# Designing a nanobody against a HicB family antitoxin

The target is a bacterial HicB family antitoxin.

Target sequence: MTDIFEKYTYRVTWSEEDEAFVGLCSEFPSLSWLAETSEQTLKGIHYVVKDCVEAMLKNGEEIPIPIIYPITCLIFSARK

Starting nanobody, numbered sequentially along the chain: EVQLVESGGGLVKPGGSLRLSCAASGFAVGDYTMAWFRQAPGKEREFVSKITISGTTKYADSVKGRFTISRDNAKNSLYLQMNSLRAEDTAVYYCARRNITYDSVSWIWGQGTLVTVSS

Predicted complex (target, then binder):
Amino acid sequence: MTDIFEKYTYRVTWSEEDEAFVGLCSEFPSLSWLAETSEQTLKGIHYVVKDCVEAMLKNGEEIPIPIIYPITCLIFSARK
Amino acid sequence: EVQLVESGGGLVKPGGSLRLSCAASGFAVGDYTMAWFRQAPGKEREFVSKITISGTTKYADSVKGRFTISRDNAKNSLYLQMNSLRAEDTAVYYCARRNITYDSVSWIWGQGTLVTVSS
Repeated sequence: MTDIFEKYTYRVTWSEEDEAFVGLCSEFPSLSWLAETSEQTLKGIHYVVKDCVEAMLKNGEEIPIPIIYPITCLIFSARK
Repeated sequence: EVQLVESGGGLVKPGGSLRLSCAASGFAVGDYTMAWFRQAPGKEREFVSKITISGTTKYADSVKGRFTISRDNAKNSLYLQMNSLRAEDTAVYYCARRNITYDSVSWIWGQGTLVTVSS
């Protein structure tokens, strides 16, 4: 069974100011993880989110529902 | 509960030296870009120095060659060694941590420590 945090939306971008890659998660907007390679960064933000989800579940807190991006079709792409 | 507590400020004569310290809690200083800023009375807060997670340092032109930023991951602390101090270095000095979120980039600030350079 795929864990719910694997269905979240992750982003890895380069930060010139930090001279590092920045990992982000749409569903946990306050979390970030910086590392020297994009691969390390994605792995890091993934584990931080996983740990956060596990802690929230142990505390009885609700976790975010994954954001579902609609399938883009010709009409939807034109609408923007 | 992220906290940054600066210390080491004081009164010093021109040409003197001070070492500022910033004790961090709630995070590891090695995991973030850390910086020093300063604010003189009636002026905007200005960049002084930063150190990235890889250890790369950068300095404002006005302090290059006189100030040195460093960190000690074991003590979870950030430092600023200030040499050859001048009257224009008088300011409240702030320790800062880079804060990157999905939608914004900002700094988390300490309370500041006053440095006065006077004859």

All structures and binding effects described here come from computation, not experiment.

## 1. K50N

The binder's Lys50, in CDR2, forms a salt bridge with target Glu17 and a hydrogen bond to its backbone. What happens with a shorter, neutral asparagine?

Prediction: Modelled affinity stays about the same, and the starting design remains the template, the best design so far. Asn50 makes no steady contact, but binder Arg98 gains a salt bridge to Glu17, which may compensate.

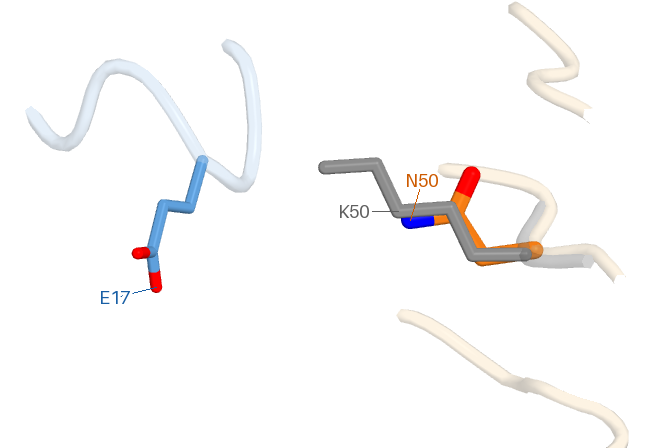
K50N beside target Glu17, with the old side chain gray, the new one orange and target residues blue. Throughout, dashed lines are the polar contacts of just the one model drawn; the discussion ignores those that don't recur across predictions.

## 2. T52V

Thr52, also in CDR2, rests against target Asp18. Does it matter if valine replaces its hydroxyl with a methyl group?

Prediction: Predicted affinity increases, and this mutant becomes the template. Val52 still lies against Asp18, so the contacts offer no clear explanation. Threonine makes no hydrogen bond to the target here, and a nonpolar group of similar size may be easier to bury.

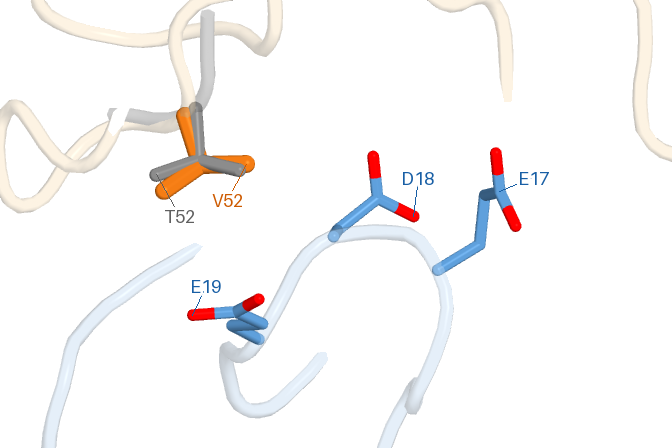
T52V with target Glu17, Asp18 and Glu19.

## 3. I53H

The binder's Ile53 sits against target Ala20, Leu34, Ala35 and Glu36. How does histidine fare on this largely nonpolar patch?

Prediction: The edit is expected to reduce affinity, so Ile53 stays. His53 only grazes Leu34 and Ala35, while binder Asp31 loses target Trp33 and binder Ile100 loses Leu34. A flat, polar ring probably fits less well than a branched aliphatic chain.

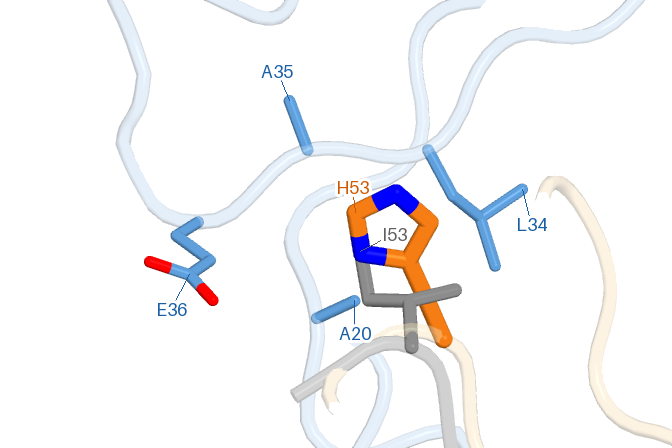
I53H with target Ala20, Leu34, Ala35 and Glu36.

## 4. K58R

Lys58 in CDR2 forms a salt bridge with target Glu19. Does exchanging one positive side chain for another make a difference?

Prediction: By the model, this mutant is more likely to bind, and K58R joins T52V in the template. Arg58 keeps the salt bridge, and binder Val52 now touches Glu19 too. Arginine's broad guanidinium group may hold the glutamate in a better position.

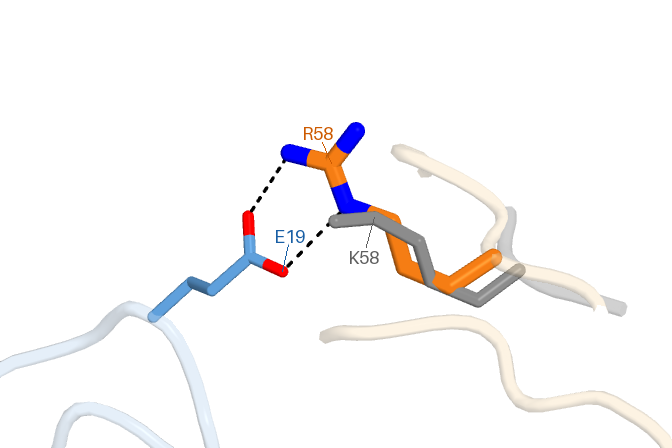
K58R beside target Glu19.

## 5. T33S/R98H/Y102L

In CDR1, Thr33 hydrogen-bonds to target Asp18. In CDR3, Arg98 lies against target Glu17 and forms a salt bridge with Asp18, while Tyr102 spreads over target Arg11, Leu24, Cys25, Ser26 and Pro29. What follows when all three shrink?

Prediction: Together the edits are expected to enhance affinity, and all three enter the template. Ser33 and His98 both hydrogen-bond to Asp18, and His98 still touches Glu17. Leu102 covers only Leu24 and Pro29, keeping a backbone hydrogen bond to the latter. Binder Asp103 gains packing and a backbone hydrogen bond with Pro29, and binder Trp107 reaches Glu17. CDR3 may be settling more snugly, though this mutant alone cannot assign credit.

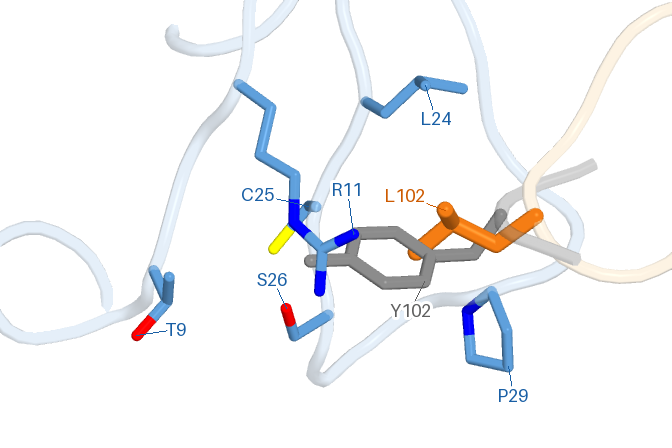
Y102L with target Arg11, Leu24, Cys25, Ser26 and Pro29.

## 6. D103R

The binder's Asp103 now leans on target Pro29, their backbones joined by a hydrogen bond. What does reversing its charge do?

Prediction: Predicted affinity decreases sharply, and the template keeps Asp103. Arg103 touches Pro29 and hydrogen-bonds to target Ser30, and binder Leu102 reaches target Ser26, but the backbone bond from position 103 is gone. That loss, or the new charge and bulk, may outweigh the gains.

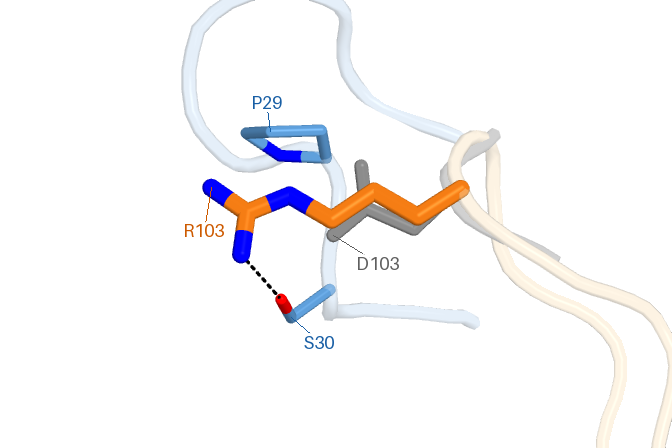
D103R with target Pro29 and Ser30.

## 7. L102Y

Leu102 in CDR3 contacts target Leu24 and Pro29. What if the original tyrosine returns on its own?

Prediction: The model makes this mutant less likely to bind, so leucine stays. Tyr102 recovers its wider footprint, including a hydrogen bond with target Arg11, but binder Asp103 loses its hold on Pro29. Leucine seems to suit this template because it lets its neighbor reach the target.

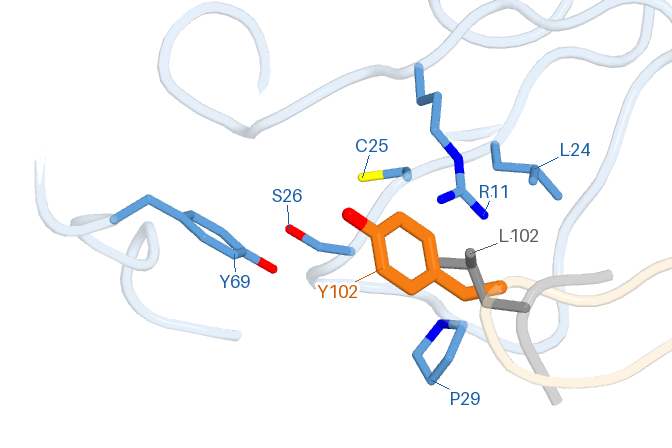
L102Y with target Arg11, Leu24, Cys25, Ser26 and Pro29.

## 8. H98R

The binder's His98 touches target Glu17 and hydrogen-bonds to Asp18. How does restoring arginine beside these two acids turn out?

Prediction: Computed affinity decreases, and His98 is retained. Arg98 regains the Asp18 salt bridge, and binder Ile100 and Leu102 add contacts with target Leu34 and Ser26, respectively. However, binder Asp103 leaves target Pro29 and binder Trp107 leaves Glu17. The fit of the whole loop appears to matter more than one charge pair.

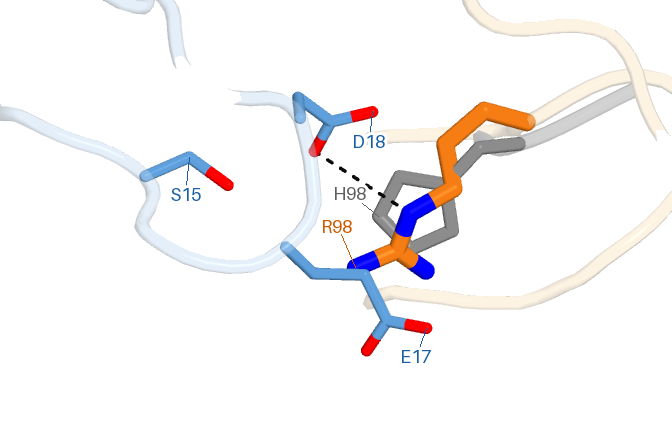
H98R with target Ser15, Glu17 and Asp18.

## 9. I53R/T56R/W107H

On the binder, Ile53 covers the patch around target Leu34, Thr56 brushes target Glu19, and Trp107 rests on target Glu17. How does this acidic surface receive two arginines and a histidine?

Prediction: A large drop in affinity is expected, and the template is unchanged. Arg56 forms a salt bridge with Glu19. Arg53 hydrogen-bonds to the Leu34 backbone but gives up target Ala20 and Glu36, and His107 has no lasting contact. Lost packing may cost more than the polar bonds return, though the edits cannot be separated.

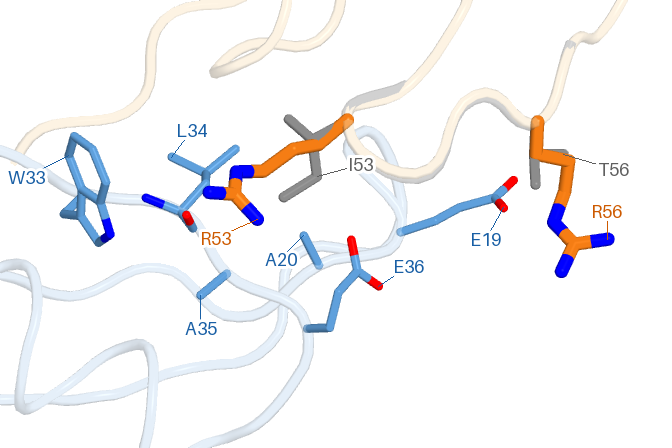
I53R and T56R with target Glu19, Ala20, Leu34, Ala35 and Glu36.

## 10. S33T

Ser33 in CDR1 hydrogen-bonds to target Asp18. Does putting threonine's methyl group back change anything?

Prediction: Predicted affinity is essentially unchanged, and the template keeps serine. Thr33 makes the same hydrogen bond and adds some packing against Asp18. The hydroxyl that both residues share is probably what counts.

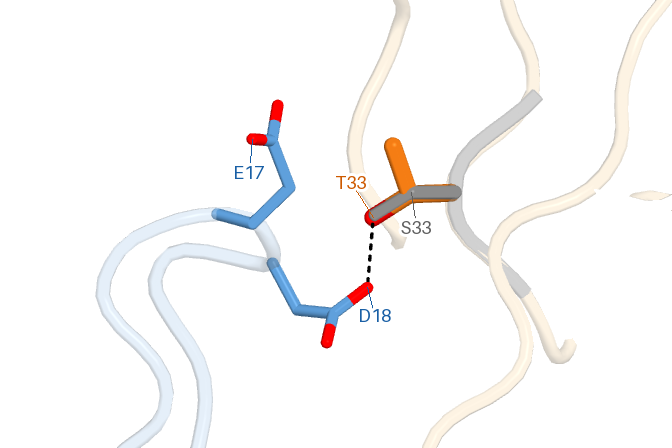
S33T with target Glu17 and Asp18.

## 11. I53Y/S54K/L102F

Binder Ile53 lies on the patch around target Leu34, binder Ser54 touches target Glu36, and binder Leu102 meets target Leu24 and Pro29. What do two aromatic rings and a lysine bring?

Prediction: The combination is expected to reduce affinity and is set aside. Tyr53 hydrogen-bonds to the Leu34 backbone but loses Glu36, which Lys54 only skims. Phe102 spreads out as tyrosine does, and binder Asp103 again loses Pro29. Binder Ile100 gains Leu24 but drops its hydrogen bond to target Ser32. The resemblance to L102Y suggests that the ring at 102 is part of the cost.

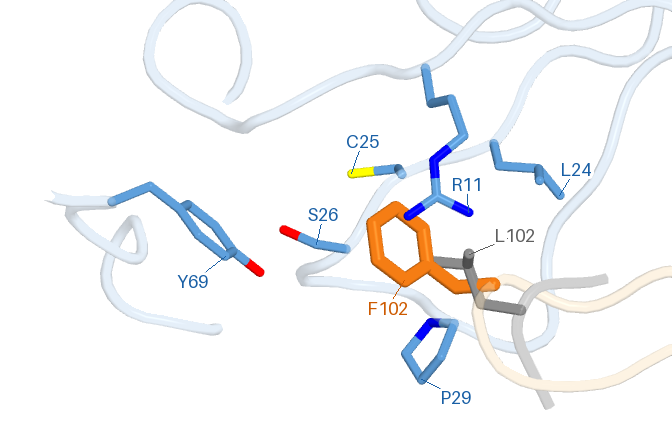
L102F with target Arg11, Leu24, Cys25, Ser26 and Pro29.

## 12. K50N

The binder's Lys50 still holds target Glu17 by a salt bridge and a hydrogen bond to its backbone. What does asparagine do in the current template?

Prediction: This time the mutant is far less likely to bind, by the model, and Lys50 stays. No reliable bound arrangement emerges. In the first mutant Arg98 could take over the salt bridge, whereas the mostly neutral His98 probably cannot. An edit's effect can depend on the residues around it.

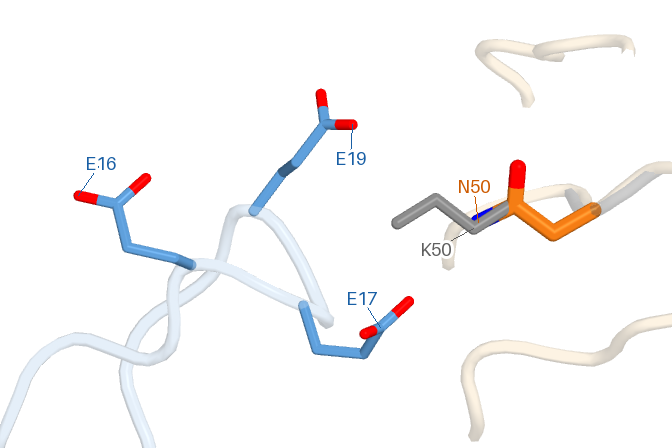
K50N laid onto the template's pose, with target Glu16, Glu17 and Glu19.

## 13. V52Y

Val52 in CDR2 nestles against target Asp18 and Glu19. How does tyrosine compare?

Prediction: Modelled affinity falls steeply, so valine remains. The model cannot place this mutant on the target with confidence. The site accommodates threonine and valine, so the ring may simply be too large.

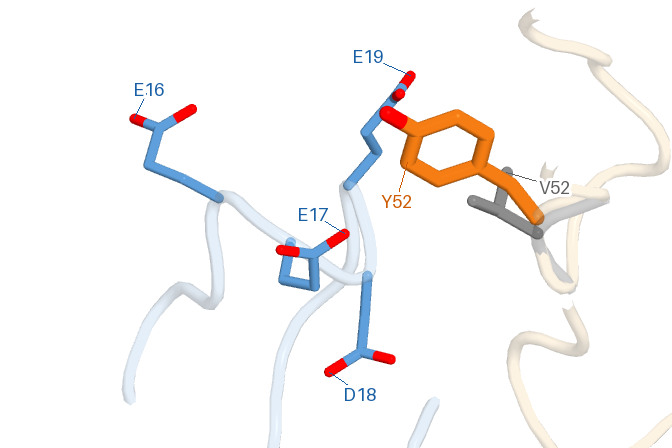
V52Y laid onto the template's pose, with target Glu16 through Glu19.

## 14. K50H

Binder Lys50 reaches both the side chain and the backbone of target Glu17. What if histidine, another hydrogen-bond donor, takes its place?

Prediction: The edit is expected to reduce affinity greatly and is not kept. No convincing complex is found. Like asparagine, histidine is shorter than lysine and lacks its dependable positive charge, which this template appears to need.

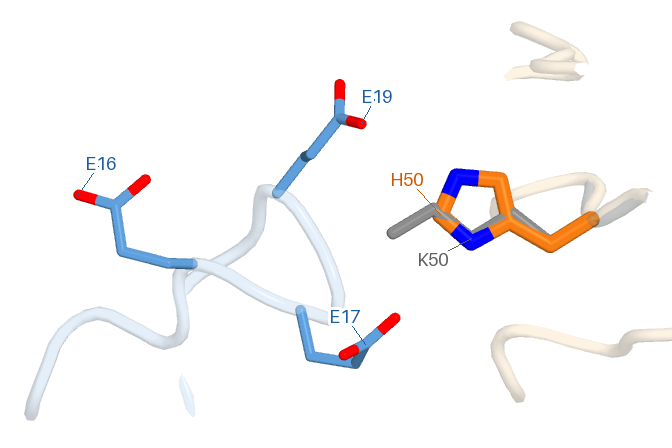
K50H laid onto the template's pose, with target Glu16, Glu17 and Glu19.

## 15. T101W

Thr101 in CDR3 sits against target Ser30. What comes of the much larger surface of tryptophan?

Prediction: Predicted affinity decreases markedly, and Thr101 stays. Trp101 makes only glancing contact with target Leu24, Pro29 and Ser30, while binder Asp103 loses both its packing and its backbone bond with Pro29. The indole seems to displace the loop without finding a pocket of its own.

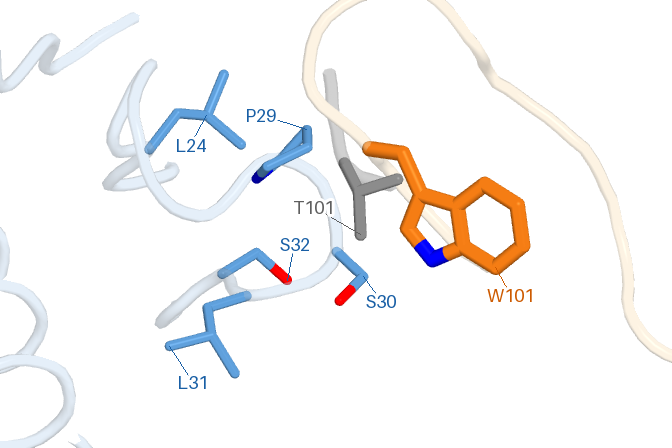
T101W with target Leu24 and Pro29 through Ser32.

## 16. S33T/V52T/R58Y

Binder Ser33 hydrogen-bonds to target Asp18, binder Arg58 pairs with target Glu19, and binder Val52 touches both acids. What is the effect of two threonines and a tyrosine?

Prediction: Binding becomes much less likely in the model, and the template stands. Tyr58 lies against Glu19 and hydrogen-bonds to it, but the salt bridge is gone, and both threonines make only faint contact. Since S33T alone is neutral, reversing the earlier gain at 52 and removing the charge at 58 are the likelier causes.

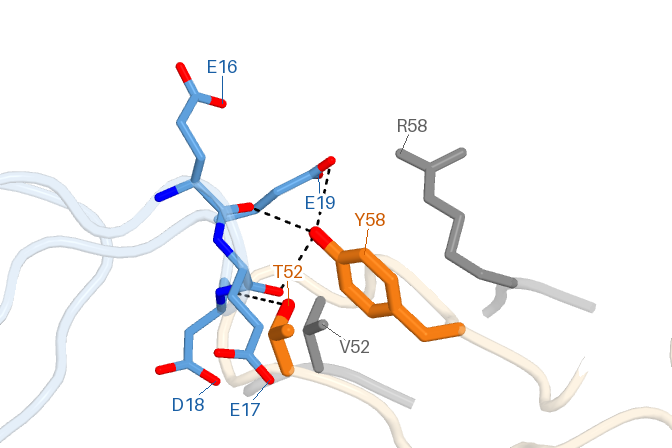
V52T and R58Y with target Glu16 through Glu19.

## 17. T56H/H98E/I100N

Binder Thr56 lightly touches target Glu19, and binder His98 meets target Glu17 and Asp18. Ile100 in CDR3 rests on target Val22 and makes a backbone hydrogen bond with target Ser32. How do histidine, glutamate and asparagine fare in these places?

Prediction: Computed affinity drops a long way, and no edit is carried forward. Without a trustworthy pose, the reasons are tentative. Glu98 would bring a negative charge to an acidic loop, and Asn100 would set a polar amide against nonpolar Val22.

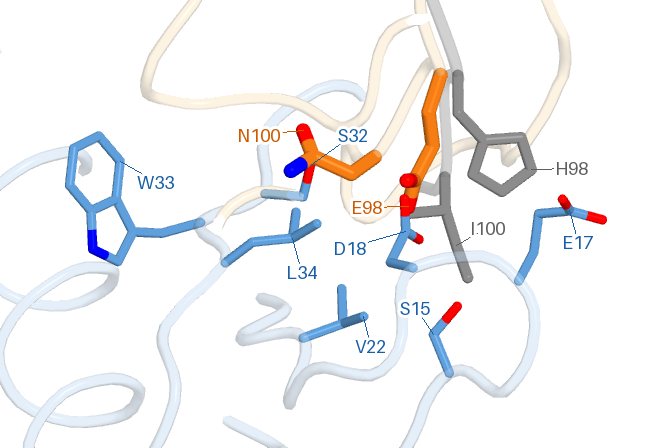
H98E and I100N laid onto the template's pose, with target Glu17, Asp18, Val22 and Ser32.

## 18. K50H/H98Y/I100M

The binder's Lys50 and His98 share the hold on target Glu17 and Asp18, while its Ile100 covers target Val22. What happens with histidine, tyrosine and methionine instead?

Prediction: This mutant is expected to have far lower affinity, so the template is kept. The model settles on no dependable pose. K50H alone has a similar effect and could account for the result, leaving little to learn about the other two edits.

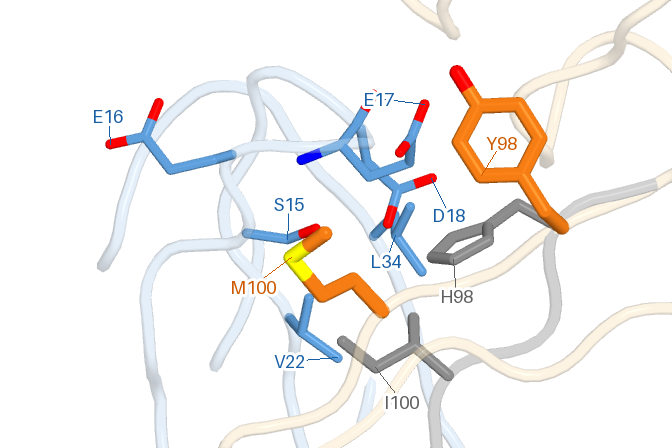
H98Y and I100M laid onto the template's pose, with target Glu17, Asp18, Val22 and Leu34.

## 19. S33K/H98N/L102V

Binder Ser33 and His98 both hydrogen-bond to target Asp18, and binder Leu102 lies on target Leu24 and Pro29. What results from lysine, asparagine and valine at these positions?

Prediction: Predicted affinity decreases greatly, and the edits are dropped. The complex is too uncertain to read contacts from. Lysine may be too long for position 33 despite its complementary charge, and the two smaller residues may lose packing, but no single edit can be blamed.

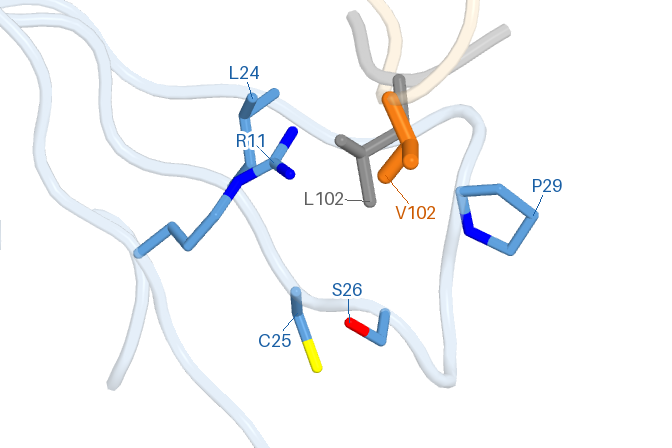
L102V with target Arg11, Leu24, Cys25, Ser26 and Pro29.

## The final design and what the target wants

The best design is mutant 5, which carries T33S/T52V/K58R/R98H/Y102L relative to the start. Its predicted affinity is far higher than the starting nanobody's, and its interface is modelled with confidence.

Final sequence: EVQLVESGGGLVKPGGSLRLSCAASGFAVGDYSMAWFRQAPGKEREFVSKIVISGTTRYADSVKGRFTISRDNAKNSLYLQMNSLRAEDTAVYYCARHNITLDSVSWIWGQGTLVTVSS

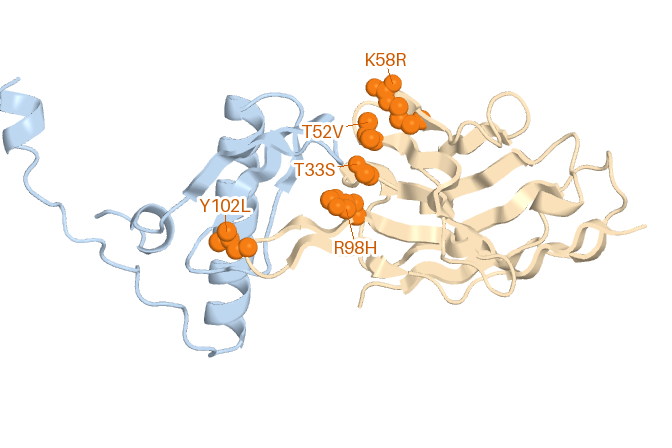
The final complex, with the target pale blue, the binder pale orange and side chains that differ from the start as orange spheres.

Around the target's acidic Glu17, Asp18 and Glu19, the predictions favor long, positive binder side chains at 50 and 58: lysine for Glu17 and arginine for Glu19. They also favor a small hydroxyl residue at 33, a compact nonpolar valine at 52, and histidine over arginine at 98, with Trp107 resting on Glu17. Lys50 is dispensable in the starting design but appears essential in the final one.

On the target's nonpolar surface, the favored binder residues are aliphatic: Ile53 on Ala20, Leu34 and Ala35, Ile100 on Val22, and Leu102 on Leu24 and Pro29. Keeping binder Thr101 and Asp103 is also favored, probably because CDR3 can then lie backbone to backbone with target Pro29.

The predictions argue against bulky rings at binder positions 52, 101 and 102, histidine at 50 or 53, and arginine at 103. They give no support to adding positive charge merely because the target is acidic, or to enlarging one residue's footprint at its neighbor's expense.